Designing a minibinder against a UPF0033 domain-containing protein

Target sequence: MEDYEITETLDVTGQNCPMPVVKTKQAVDELDAGAVLEVLATDPGSVSDLGGWAETTDGVELLDQDADEADGRYTHYVRKTE

Starting binder sequence: SNEEEEERRAKIERLLRLLMRHLQVILDFYAGRGPHSESQNVTEEDVRTMFEIMDLLSKEIIKEMAQ

Predicted starting complex, target first:
């Protein structure tokens, strides 16, 4: 279990693929190294999309994804590492 | 192994689908169709970000093809 403090929360609920990834990248680009962004989404595709984007991107780390499929709520934790 | 190859192909497909979704939104933006949802408002800045993400996705796909 990884402990970290959330620097900022981005609410992209109601937005569909690929906008959660787009908005997450924009938000992370504005953060300082070490910051942790909490991303709130309702698109189930955001799990795969953010995972895929994080794998392609230097300077970010996907710390955790919490998928509540029954409630259609997805929370992603992204660290800017550079 | 077959499992490793299946995982690689699945990753490439996932990245391709994400790339396709970006491209579709960009096409709609330039075709003048605009956002069709009240919850979404695509801007020129968003389109630039989409191109940046597509570049990263393409490079990752090429890396996966070489393995």
């Amino acid at each position: 279990m990884e402990d970290y403090e959330i620097t900022e929360t981005l609410d992209v609920t109601g937005q569909n693929c690929p906008m959660p990834v787009v908005k997450t990248k924009q938000a992370v680009d504005e953060l300082d190294a070490g910051a942790v962004l909490e991303v709130l989404a309702t698109d189930p595709g955001s799990v795969s999309d953010l995972g895929g984007w994080a794998e392609t991107t230097d300077g970010v780390e996907l710390l955790d994804q919490d998928a509540d499929e029954a409630d259609g709520r997805y929370t992603h934790y992204v660290r800017k590492t550079e | 192994s077959n499992e490793e190859e299946e995982e690689r192909r699945a990753k490439i497909e996932r990245l391709l689908r994400l790339l396709m979704r970006h491209l579709q939104v960009i096409l709609d933006f330039y075709a003048g169709r605009g956002p069709h949802s009240e919850s979404q408002n695509v801007t020129e800045e968003d389109v630039r970000t989409m191109f940046e993400i597509m570049d990263l996705l393409s490079k990752e796909i090429i890396k996966e093809m070489a393995q």

None of these binders has been made or tested, and all structures and outcomes are computed predictions.

Q: Is Arg14Trp/Asp46Tyr an improvement over the working design, at this point the starting binder?

A: No, it is predicted to be a large step backward. Binder Arg14 forms a salt bridge with target Glu55. Binder Asp46 rests against target Met19, pairs with Lys23 and hydrogen-bonds to Gln26. With aromatics at both positions, the mutant cannot be placed reliably on the target. Lost charge pairing or added bulk could be responsible.

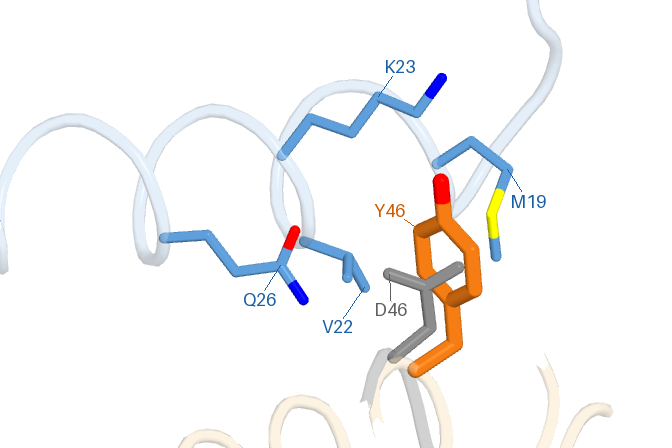
Asp46Tyr near target Met19, Val22, Lys23 and Gln26, with the old side chain gray, the new one orange and target residues blue. Each close-up shows one of several predicted models, with close polar atoms joined by dashes; the description keeps to bonds found in a majority of the models.

Q: Would ordering Lys11Arg/Arg14Thr/Glu60Arg give me a better binder?

A: No, an equivalent one is predicted, so the working design stays. In the binder's first helix, position 11 loses a faint contact with target Glu55, and position 14 loses its salt bridge. In the second helix, Arg60 keeps the contact with target Thr56 and adds a hydrogen bond to the Glu55 backbone. The bridge is either dispensable or compensated.

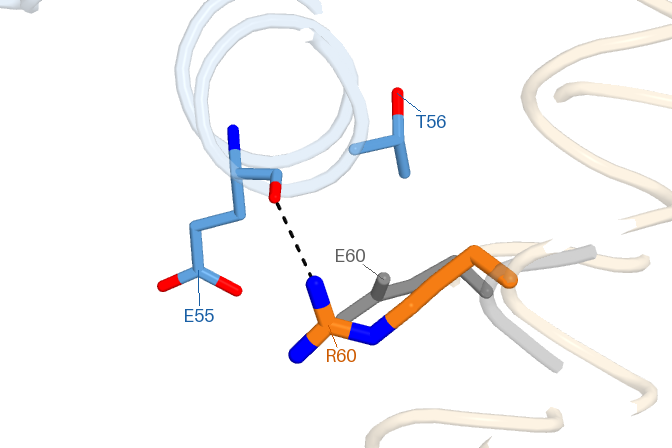
Glu60Arg near target Glu55 and Thr56.

Q: Is Leu15Val/Ile53Ala better, worse or the same?

A: Much worse, by prediction. Binder Leu15 lies against target Gly52, and binder Ile53 nestles among target Val21, Val22, Lys25 and Trp53. Neither shorter replacement holds a contact, and binder Leu18, Thr49 and Glu52 also lose packing, despite small gains elsewhere. Vacating the largely hydrophobic patch under Ile53 is a plausible cause, though that edit is not isolated.

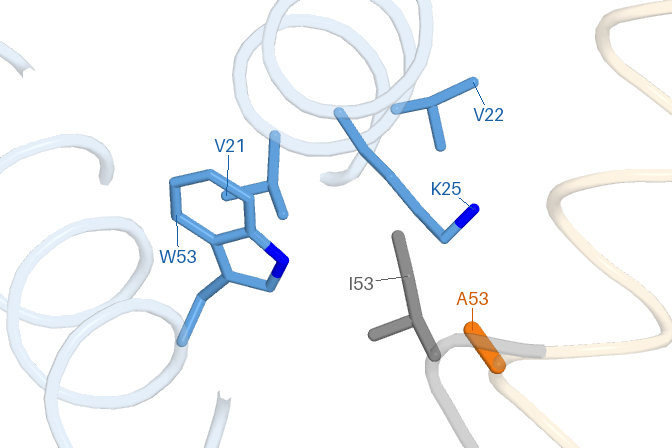
Ile53Ala near target Val21, Val22, Lys25 and Trp53.

Q: What's the verdict on Arg21Lys/Asp46Ser?

A: Neutral, with predicted binding about unchanged. Binder Lys21 preserves the arginine's salt bridge to target Asp49 and leans on Pro18 instead of Cys17. Binder Ser46 gives up the links to target Lys23 and Gln26 and only grazes the surface, while binder Gln40 gains contacts with target Gln15 and Asn16. Asp46 is therefore replaceable in this combination, but the working design stays.

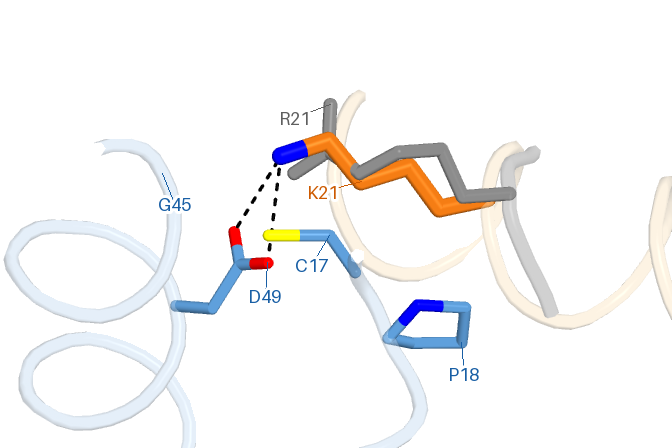
Arg21Lys near target Cys17, Pro18, Gly45 and Asp49.

Q: Does Thr49Asn/Leu57Asn/Glu60Tyr retain, exceed or fall short of the working design's binding?

A: It falls short in the prediction. Binder Thr49 fits against target Val22, Lys25 and Gln26, hydrogen-bonding to the last. Asparagine moves that bond to Lys25 and loses Val22. Binder position 57 skims target Thr56 before and after, and Tyr60 adds a hydrogen bond to target Glu55. Losing threonine's methyl group and leucine's nonpolar bulk may outweigh that gain.

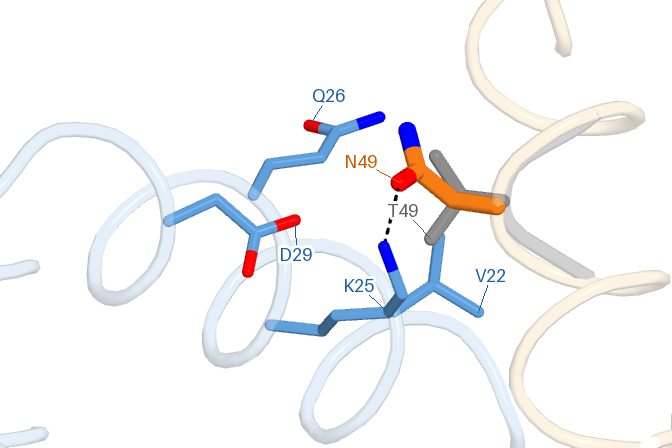
Thr49Asn near target Val22, Lys25, Gln26 and Asp29.

Q: Is Val42Glu/Asp46Ala an improvement?

A: No, it is a predicted step backward. In the binder's loop, position 42 loses a light touch on target Met19. Binder Ala46 only brushes target Val22 and Gln26, with no salt bridge or hydrogen bond. Serine lost those links too without a net penalty, so their loss alone does not explain the result.

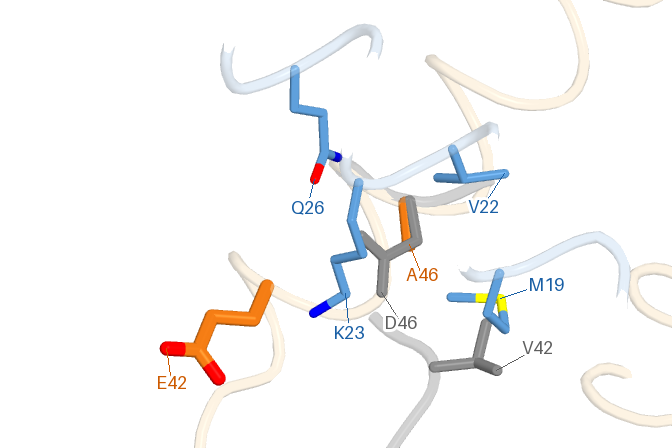
Asp46Ala and Val42Glu near target Met19, Val22, Lys23 and Gln26.

Q: Would Ser39Arg/Asp46Thr/Glu52Trp give me a better binder?

A: No, a far worse one is expected. Binder Ser39 is a loop residue with no lasting target contact, whereas binder Glu52 pairs with target Lys25, near the like-charged Asp29. The mutant has no dependable bound arrangement. Removing the acidic partners of both target Lys23 and Lys25 may be too costly.

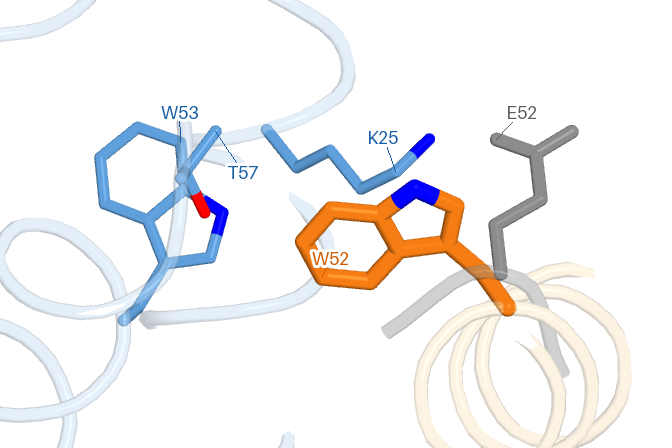
Glu52Trp near target Lys25, Trp53 and Thr57.

Q: Is Leu18Arg/Leu56Ser better, worse or the same?

A: About the same in the model, so neither edit is kept. Binder Leu18 rests on target Asp49, while the arginine lies against Gly52 without forming a salt bridge. Binder Ser56 drops leucine's marginal contacts with target Thr56 and Thr57. Neither leucine appears essential.

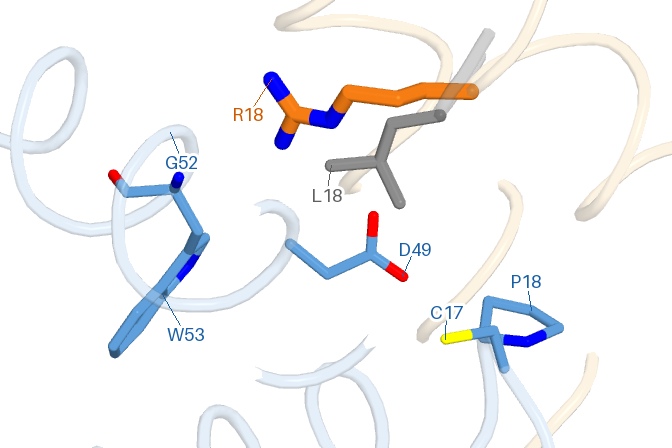
Leu18Arg near target Cys17, Pro18, Asp49, Gly52 and Trp53.

Q: What's the verdict on Leu18Arg/Thr49Ile/Met50Gln?

A: Strongly unfavourable, with much weaker predicted binding. The binder shifts, and its Arg18 now pairs with target Asp49 and hydrogen-bonds to Ser48. However, binder Ile49 cannot keep the hydrogen bond to target Gln26, and binder Gln50 leaves methionine's place on target Met19 and Val22 for Pro18. The salt bridges to target Lys23 and Lys25 both disappear. Since Arg18 was tolerated before, suspicion falls on the two second-helix edits.

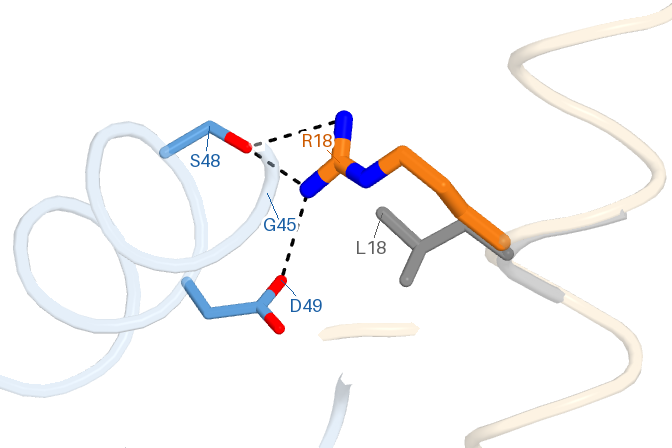
Leu18Arg near target Gly45, Ser48 and Asp49, with the old binder laid onto the new pose.

Q: Does Leu15Pro/Gln40Ile retain, exceed or fall short of the current binding?

A: It is predicted to retain it, and the working design stays. Binder Pro15 loses the contact with target Gly52, and binder Ile40 loses faint loop contacts with target Asn16 and Met19. Proline usually disrupts helices, so this tolerance is surprising. It does suggest that Ile53Ala mattered more than Leu15Val in their joint mutant.

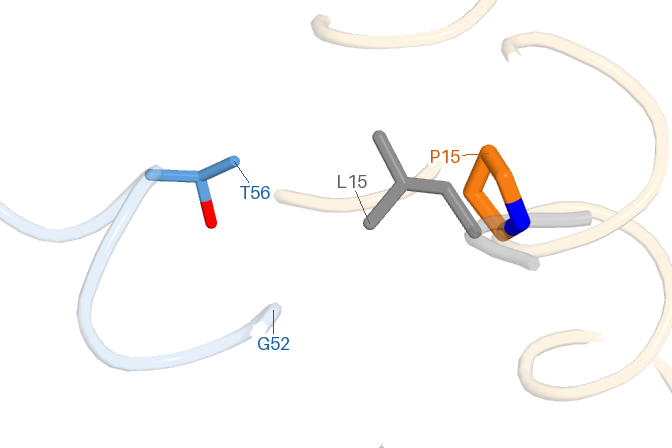
Leu15Pro near target Gly52 and Thr56.

Q: Is Leu15Gly/Val25Glu/Asp46Gly an improvement?

A: No, the prediction is a major step backward, and no reliable complex emerges. The edits remove the binder side chains that meet target Gly52 and Lys23, and put a charge where binder Val25 meets the nonpolar ring of target Pro18. Two glycines may also loosen the helices. The blame cannot be divided.

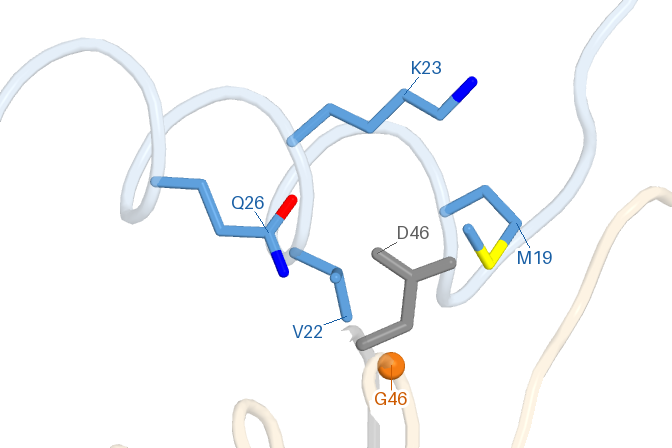
Asp46Gly near target Met19, Val22, Lys23 and Gln26.

Q: Would Leu15Val/Glu45Asp/Asp46Leu give me a better binder?

A: No, it is expected to be far worse, and its placement is again uncertain. Binder Glu45 only grazes target Gln26 to begin with, and the contact of binder Leu15 with target Gly52 has seemed dispensable. A nonpolar leucine at binder position 46, facing target Lys23 and Gln26, is a reasonable but unproven suspect.

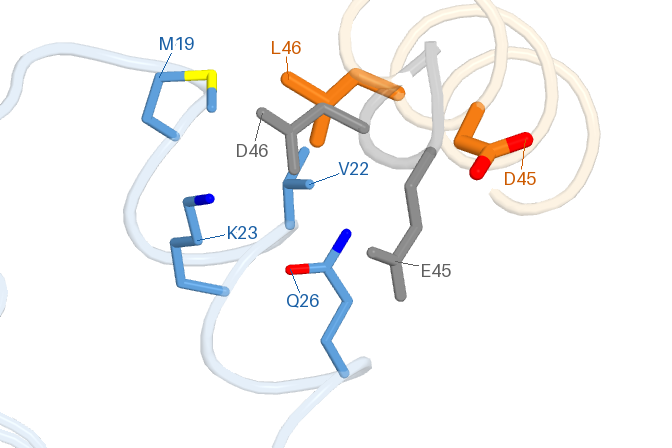
Asp46Leu and Glu45Asp near target Met19, Val22, Lys23 and Gln26, with the mutant laid onto the earlier design's pose.

Q: Is His22Val/Met50Tyr better, worse or the same?

A: Far worse, as modelled. Binder Val22 still meets target Pro18, and binder Tyr50 adds Pro18 to methionine's contacts with target Met19 and Val22. Yet binder Arg21 loses target Cys17, and binder Glu52 no longer lies against target Lys25. The rigid ring may fit less well than flexible methionine and disturb its neighbours.

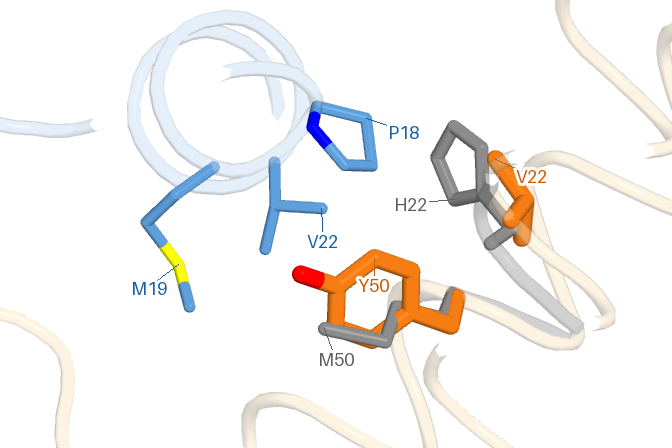
Met50Tyr and His22Val near target Pro18, Met19 and Val22.

Q: What's the verdict on Arg21Ala/Leu56Gly?

A: Favourable: predicted binding improves, and this mutant becomes the working design. Binder Ala21 sits against target Pro18, giving up arginine's contact with Cys17 and salt bridge to Asp49. Binder Gly56 only skims target Thr56, and binder Gln40 gains a hydrogen bond to the backbone of target Asn16. Less bulk may let the binder settle closer, but the contacts do not clearly explain the gain.

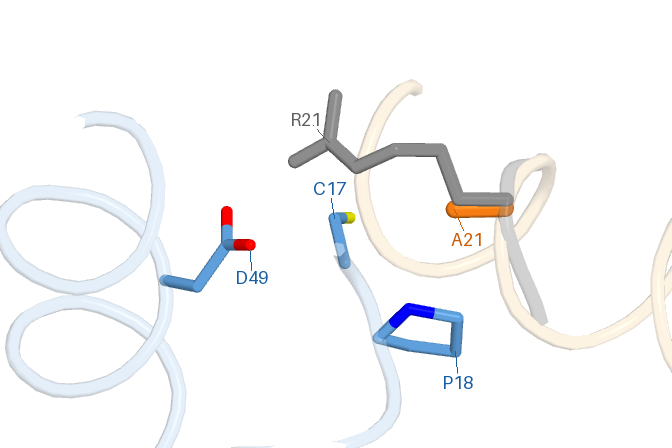
Arg21Ala near target Cys17, Pro18 and Asp49.

Q: Does Gln40Leu/Glu45Ala retain, exceed or fall short of the new working design's binding?

A: It retains it in the prediction, and the edits are not kept. Binder Leu40 loses the contact and hydrogen bond with target Asn16, while binder position 45 still just brushes target Gln26. That loop hydrogen bond is thus unlikely to account for the preceding gain.

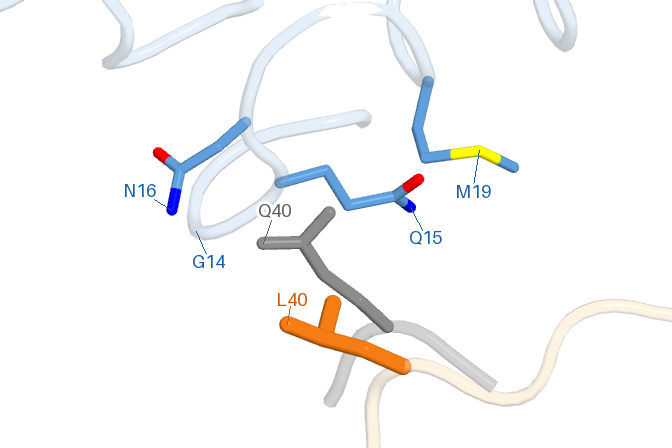
Gln40Leu near target Gly14, Gln15, Asn16 and Met19.

Q: Is His22Thr/Glu38Asp/Glu60Gln an improvement?

A: Yes, it is a predicted improvement, and all three edits join the working design. Binder Thr22 keeps the contact with target Pro18, binder Gln60 keeps target Thr56, and loop position 38 stays unengaged. Binder Gln40 and Val42 lose some packing. Removing a negative charge near target Glu55 might help, but neither the contacts nor an isolated edit establishes the cause.

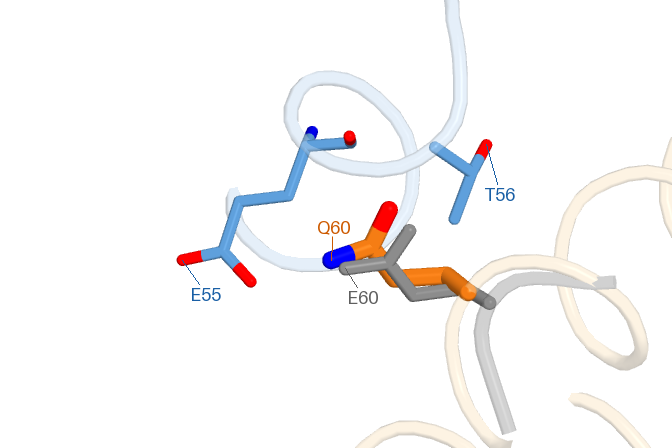
Glu60Gln near target Glu55 and Thr56.

Q: Would Ile26Val/His36Lys/Lys63Arg give me a better binder?

A: No, the predicted binding is equivalent, so the working design stays. Binder positions 26 and 36 make no persistent target contact before or after, and binder Arg63 gains only a glancing one with target Thr56. Little changes at the interface, which fits the outcome.

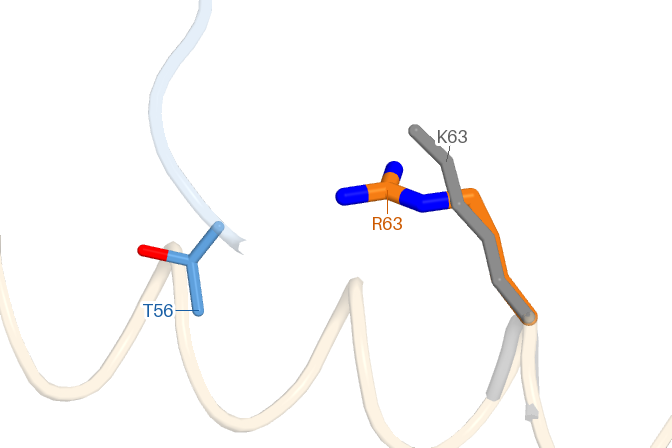
Lys63Arg near target Thr56.

The best design overall carries Arg21Ala/His22Thr/Glu38Asp/Leu56Gly/Glu60Gln. It is predicted to bind far better than the start, with a confidently modelled interface.

Its sequence: SNEEEEERRAKIERLLRLLMATLQVILDFYAGRGPHSDSQNVTEEDVRTMFEIMDGLSKQIIKEMAQ

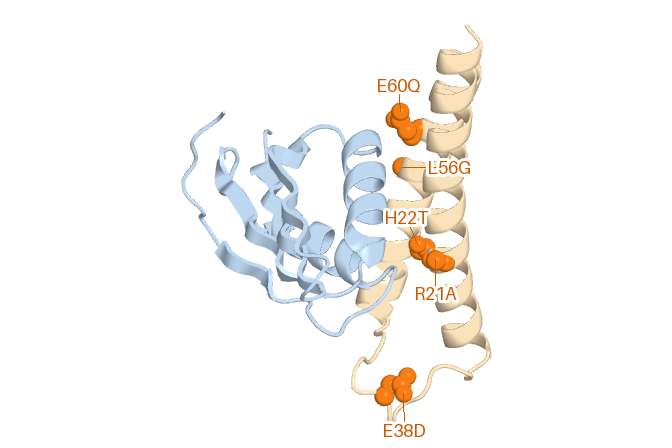
The whole final complex, with the target pale blue, the binder pale orange and side chains that differ from the start as orange spheres.

What does this target want from a binder? Every mutant combines edits, so the lessons for single positions are inferences. The predictions favor preserving the middle of the binder's second helix: a branched hydrophobic Ile53 against target Val21, Val22, Lys25 and Trp53, a flexible nonpolar Met50 over target Met19 and Val22, and a compact Thr49 that hydrogen-bonds to target Gln26. Beside them, acidic binder residues Asp46 and Glu52 pair with target Lys23 and Lys25. Serine is the only replacement at position 46 seen without a predicted loss.

On the first helix, the predictions favor modest side chains around target Pro18, namely binder Ala21, Thr22 and Val25. The best design also has a neutral Gln60 against target Thr56 and a minimal Gly56. Binder Arg14, Leu15 and Leu18 touch the target helix spanning Ser48 to Glu55, but each can be replaced in some combination, as can loop residue Gln40.

The predictions argue against shrinking binder Ile53, putting a polar or aromatic residue at 50, replacing Thr49, placing bulky or nonpolar residues at 46, or removing the acids at 46 and 52 together. They also give little reason to chase extra polar contacts at the edges if the central fit suffers.